# Side-chain swaps in a minibinder against the AHL15 PPC domain

The starting design was a 67-residue minibinder that laid two helices across the strands of its target, the PPC domain of AT-hook motif nuclear-localized protein 15 (AHL15) from Arabidopsis thaliana.

Target sequence: PNSLQSHVLEIATGADVAESLNAFARRRGRGVSVLSGSGLVTNVTLRQPAASGGVVSLRGQFEILSMCGAFLPTSGSPAAAAGLTIYLAGAQGQVVGGGVAGPLIASGPVIVIAATFCNATYERLPIEEEQQQEQPLQLE

Starting binder sequence: QRLSAEEYVELRALQRERHRLGVARVRRYFRRSGREKTPAGKAALADMDNQHEAFLAFIWERAFGPQ

Structure prediction before any mutation:
Amino acid sequence: PNSLQSHVLEIATGADVAESLNAFARRRGRGVSVLSGSGLVTNVTLRQPAASGGVVSLRGQFEILSMCGAFLPTSGSPAAAAGLTIYLAGAQGQVVGGGVAGPLIASGPVIVIAATFCNATYERLPIEEEQQQEQPLQLE
Amino acid sequence: QRLSAEEYVELRALQRERHRLGVARVRRYFRRSGREKTPAGKAALADMDNQHEAFLAFIWERAFGPQ
Repeated sequence: PNSLQSHVLEIATGADVAESLNAFARRRGRGVSVLSGSGLVTNVTLRQPAASGGVVSLRGQFEILSMCGAFLPTSGSPAAAAGLTIYLAGAQGQVVGGGVAGPLIASGPVIVIAATFCNATYERLPIEEEQQQEQPLQLE
Repeated sequence: QRLSAEEYVELRALQRERHRLGVARVRRYFRRSGREKTPAGKAALADMDNQHEAFLAFIWERAFGPQ
């Protein structure tokens, strides 16, 4: 009943926000749900939702307006996770957003509110189950 | 191992509240620029709603979906 935990995470200037959250999920061995983010990022690369799937690189500094997604600790690839979606404000108030498709570098401290949840792959995702033995799967 | 029903309920509630706050913030930016009712503003807000619903479906599947 208490496996969901809330966190306020500070990601240091210069660090990659997505990489930091992925590392956090791995260290905790739990899924991480990103609920919000605030702060400044620079030189972002976004995947547009259009059918073309185009990737856009945007220069300059952006304020985070909304951030959400999830990271799973045993997926070796961000593509296997739910990914990170972000909406940003530019210097002139323009709003841009989409899936994060490249480095997402903090240009000042970035605060992320996240929740950690149970990870079905704590014992090794993907699990090669061939036994239903009394292997409580804690051995692994 | 899947999300417990308790984890699901709590995460759903947290996600709904944070979505509401995120949308409110994005709307304020669009209103300051006069773009809330434009096609671009409507598309951005719709995309946020779509991503929110996708996330809710994701956690539902992890709690109750096929194993």

The binder's first helix ran from the target's L4 and F117, past L35, to L65 and V95. Its second helix covered the target's Y87, T85 and S33. All structures and changes in binding described here were predicted, not measured.

## Design 1: E to I at position 10, Q to F at position 15

Binder E10 rested against target L4, while binder Q15 had no steady partner. The predicted effect of swapping them for isoleucine and phenylalanine was detrimental to affinity, so the starting design was kept. The variant could not be placed confidently on the target, leaving no contacts to explain the loss.

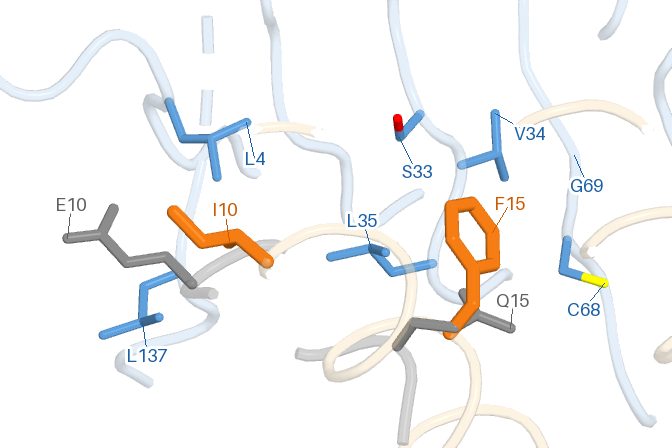
The swaps at positions 10 (E to I) and 15 (Q to F), with old side chains gray, new ones orange, and target residues including L4, S33 and L35 blue. These views use one predicted model apiece and draw its polar contacts as dashes; a bond that most other predictions lack is treated as absent in the text.

## Design 2: Q to M at position 1, Q to V at position 15

Binder Q1 only grazed target N119 and A120, and binder Q15 made no lasting contact. Introducing methionine and valine gave far tighter predicted binding, and both were carried forward.

M1 lay against target L72, and V15 brushed target S33 and L35. A small nonpolar residue may suit that patch, although neither swap was tried alone.

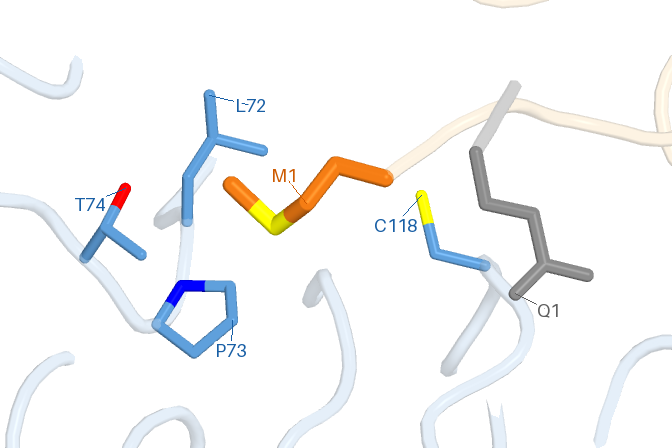
Q to M at position 1 near target L72 and C118, with the old binder laid onto the new pose.

## Design 3: L to V at position 14, D to Y at position 47

Binder L14 sat on target L35, while D47 touched target P49 and hydrogen-bonded to target Y87. After the swaps to valine and tyrosine, the binder was expected to bind far more loosely, and both were dropped. No reliable pose emerged, so a shortened reach at 14 or crowding at 47 could only be conjectured.

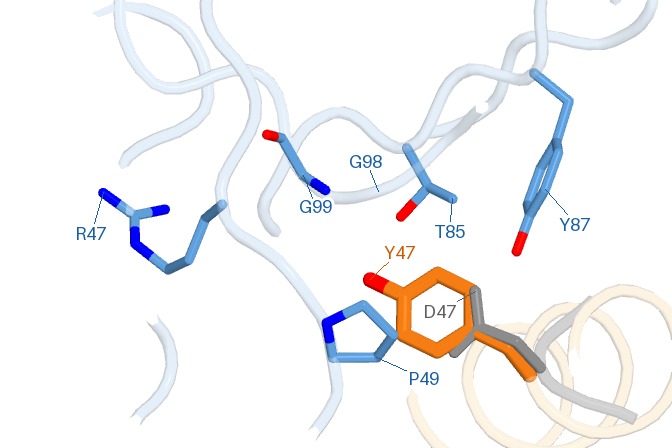
D to Y at position 47, with target P49, T85 and Y87.

## Design 4: E to T at position 7, Y to W at position 29

Binder E7 touched target N2, S3, L4 and F117. Binder Y29 nestled among target L65, A89, G93 and V95 and hydrogen-bonded to the G90 backbone. Against the best design so far, the threonine and tryptophan pair lost on predicted binding and was set aside.

T7 hydrogen-bonded to target S3 and still met F117, but W29 kept only target L65 and A89. The larger ring may have fitted poorly, and threonine's shorter reach may also have mattered.

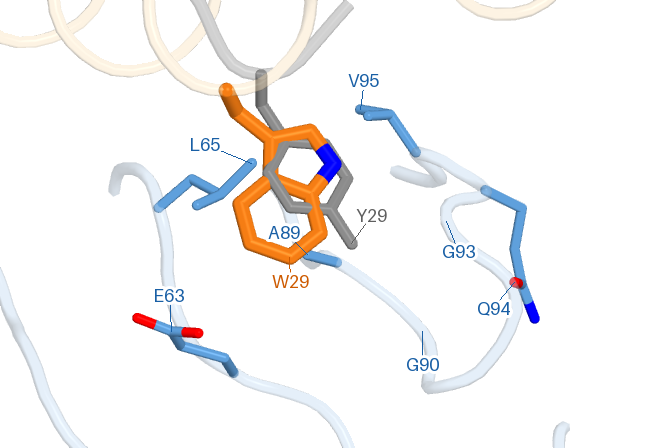
Y to W at position 29, with target L65, A89, G90 and V95.

## Design 5: L to K at position 14, R to V at position 25

Binder L14 covered target L35, and R25 formed a salt bridge with target E63 while leaning on L65. The computed effect of lysine and valine on affinity was strongly detrimental, and neither was kept.

K14 touched target L4 and L35, while V25 retained target L65 without the salt bridge. Placing a charge against leucines and removing a charge pair were both plausible costs.

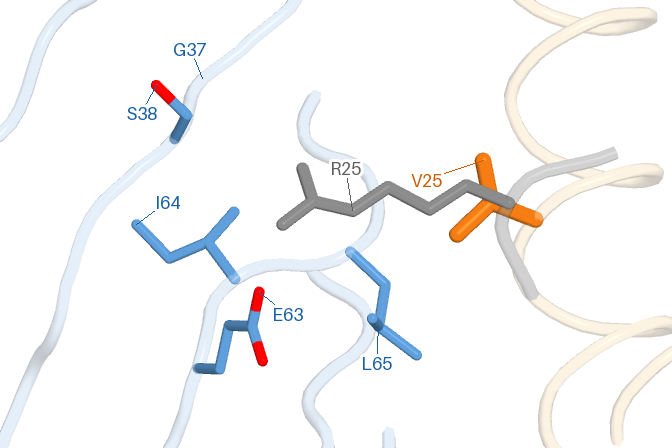
R to V at position 25, with target E63, I64 and L65.

## Design 6: F to L at positions 30 and 55

Binder F30 lay on target V95, and F55 on target G69 and A70. With leucine introduced at both positions, modelled binding became far tighter, making this the best design so far.

L30 still met target V95, and L55 sat on target C68 and G69. Elsewhere, binder L11 reached target F117, V26 reached target V95, and R35 hydrogen-bonded to the target's Q92 backbone. Smaller side chains may have let the helices settle more snugly, though the credit could not be divided.

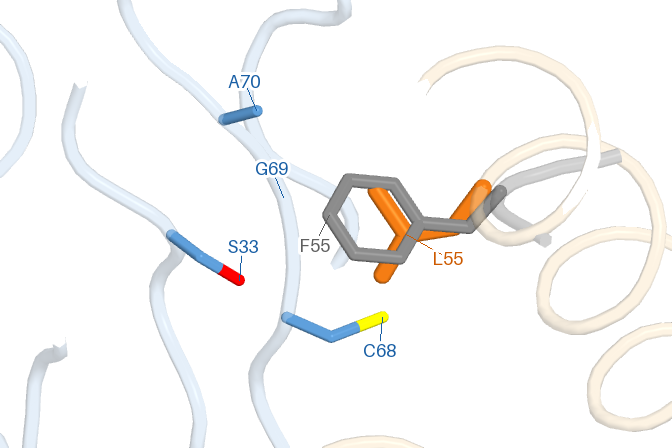
F to L at position 55, with target S33, C68, G69 and A70.

## Design 7: S to N at position 4, Q to T at position 51

Binder S4 had no regular contact, and Q51 rested on target T85. After the swaps to asparagine and threonine, the binder was predicted to bind about as before, and they were not adopted.

N4 skimmed target N2, while T51 kept target T85 and added a hydrogen bond to Y87. Such a bond may merely replace one made to water.

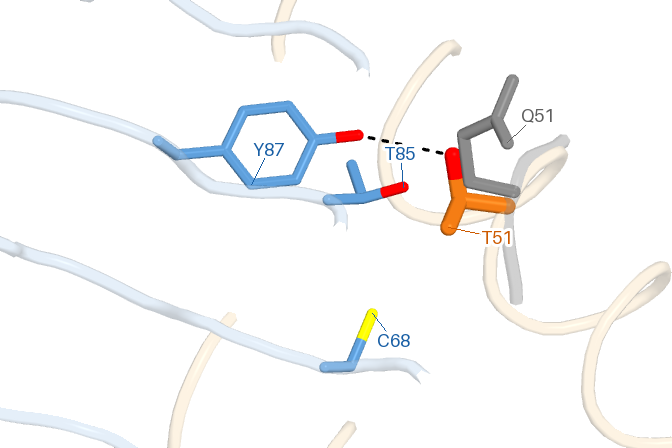
Q to T at position 51, with target C68, T85 and Y87.

## Design 8: A to T at position 44, Q to V at position 51

Binder A44 touched target V95, and Q51 touched target T85. Against the best design so far, threonine and valine won slightly on predicted binding and were carried forward.

T44 spanned target Y87 and V95, and V51 stayed on target T85. The small gain might have reflected extra packing at 44, a less polar contact at 51, or both.

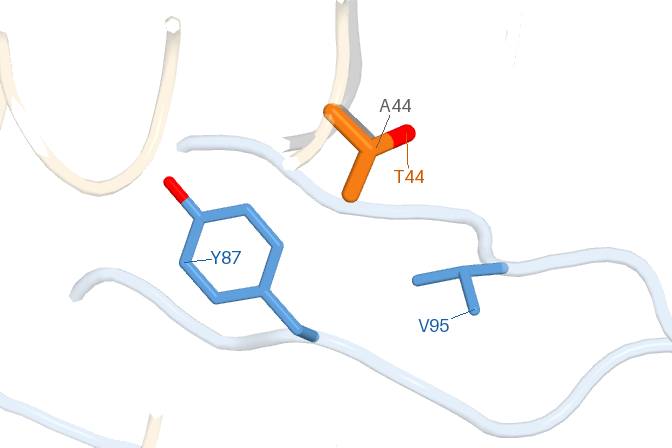
A to T at position 44, with target Y87 and V95.

## Design 9: E to T at position 10, R to D at position 35

Binder E10 met target L4. In the binder's loop, R35 lay along target G93 and Q94 and hydrogen-bonded to the Q92 backbone. Essentially no effect on affinity was predicted for threonine and aspartate, so neither was retained.

T10 still met target L4, but D35 had no steady partner, suggesting that the arginine's contacts were dispensable.

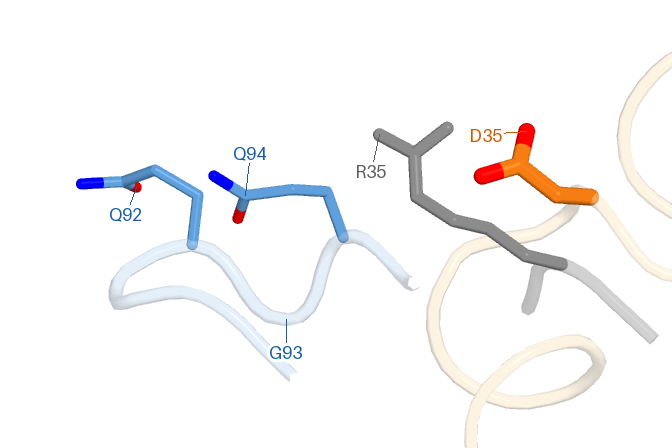
R to D at position 35, with target Q92, G93 and Q94.

## Design 10: R to T at position 2, R to H at position 35

Binder R2 lay against target N119, their backbones hydrogen-bonded, and R35 contacted target Q92 through Q94. Introducing threonine and histidine gave slightly looser predicted binding, and the pair was dropped.

T2 touched target A120 instead, and H35 hydrogen-bonded to the target's G93 backbone. Since position 35 had tolerated aspartate, the lost backbone bond at position 2 seemed the likelier cost.

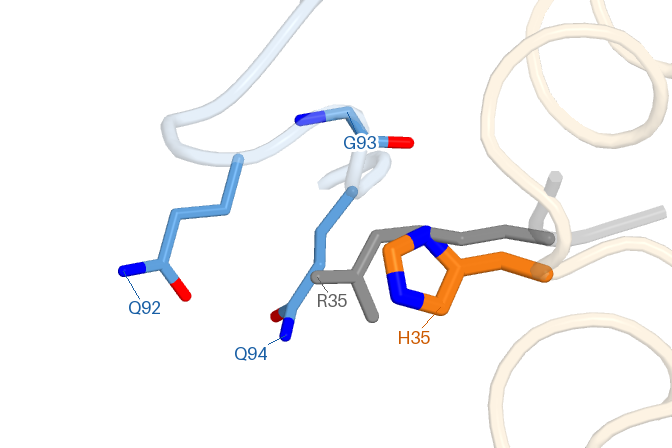
R to H at position 35, with target Q92, G93 and Q94.

## Design 11: M to D at position 1, S to T at position 33

By now binder M1 only grazed target N119. The binder's S33 touched target G93 and hydrogen-bonded to its backbone. After the swaps to aspartate and threonine, binding was expected to stay much the same, and the best design so far stood.

D1 formed backbone hydrogen bonds with target N119 and A120, while T33 behaved like the serine. Bonds at a presumably mobile chain end may be worth little.

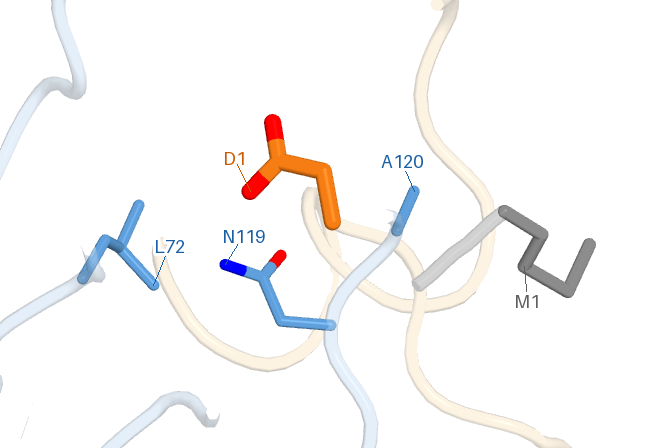
M to D at position 1 near target L72, N119 and A120, with the old binder laid onto the new pose.

## Design 12: E to W at position 7, L to H at position 30

Binder E7 touched target S3 and F117 and hydrogen-bonded to the C118 backbone, while binder L30 covered target V95. Against the best design so far, tryptophan and histidine lost on computed binding and were discarded.

Both kept those packing partners, but W7 lacked the hydrogen bond, and binder L3 left target F117. Bulk at 7, or a polar ring against the target's valine, could have accounted for the decline.

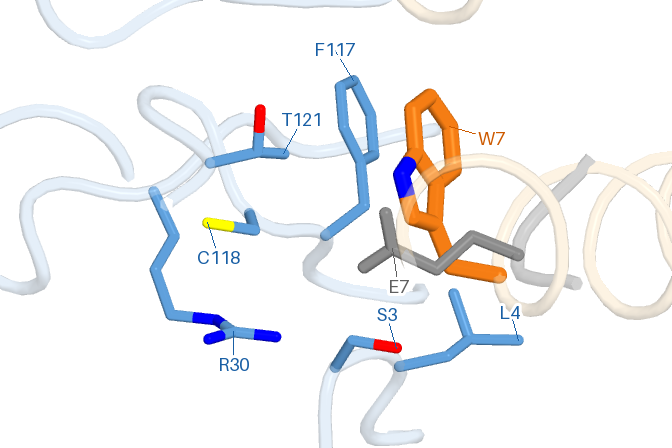
E to W at position 7, with target S3, F117 and C118.

## Design 13: Y to F at position 29, S to T at position 33

Binder Y29 and S33 hydrogen-bonded to the target backbone at G90 and G93, respectively, and both touched G93. The modelled effect of phenylalanine and threonine on affinity was negligible, and they were not carried forward.

F29 lost its hydrogen bond but kept target L65, A89, G93 and V95, and T33 preserved the serine's contacts. The ring's fit therefore seemed more important than its hydroxyl.

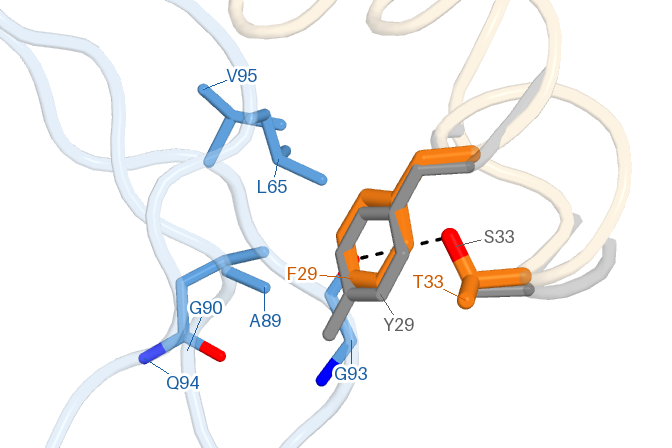
Y to F at position 29 and S to T at position 33, with target L65, A89, G90, G93 and V95.

## Design 14: E to Q at position 7, R to A at position 18

Binder E7 contacted target S3, F117 and C118, and R18 leaned on target L35. When glutamine and alanine were introduced, predicted binding held roughly steady, and neither was adopted.

Q7 shifted to target N2, S3 and L4, hydrogen-bonding to the N2 backbone, and A18 still touched target L35. Neither charge appeared essential.

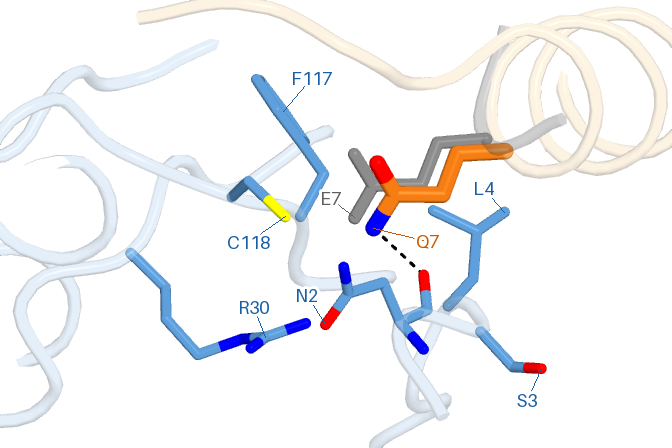
E to Q at position 7, with target N2, S3, L4 and F117.

## What this target wants from a binder

Design 8 was the best overall, with a confidently modelled interface and far better predicted binding than the start. It carried M1, V15, L30, T44, V51 and L55.

Final binder sequence: MRLSAEEYVELRALVRERHRLGVARVRRYLRRSGREKTPAGKATLADMDNVHEALLAFIWERAFGPQ

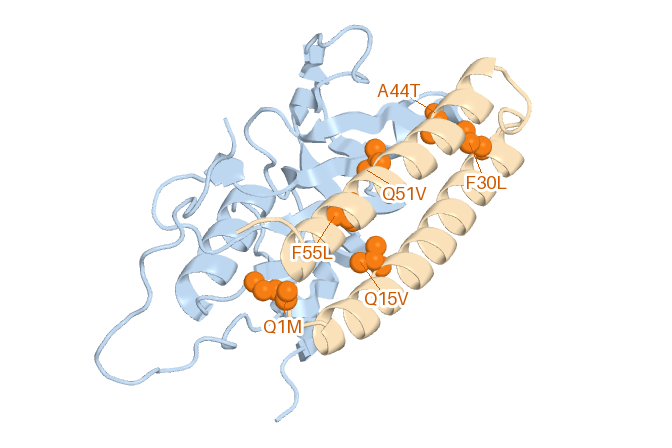
The final complex, with the target pale blue, the binder pale orange, and side chains that differ from the start as orange spheres.

The predictions favored modest, mostly nonpolar side chains over the target's strands: binder L11 on target L4 and F117, L14 on target L35, V26 and L30 on target V95, and L55 on target G69. They also favored valine at binder position 15, tyrosine or phenylalanine at 29 and, slightly, T44 with V51 over target Y87 and T85.

Among polar contacts, they favored keeping binder R25 opposite target E63, D47 beside target Y87, and glutamate or glutamine at binder position 7. Binder positions 1, 4, 18 and 35 appeared more forgiving.

The predictions disfavored designs with tryptophan at binder position 7 or 29, new aromatic bulk at 15 or 47, valine or lysine at 14, or histidine at 30. Because every swap came with a partner, each of these single-position preferences remained an inference.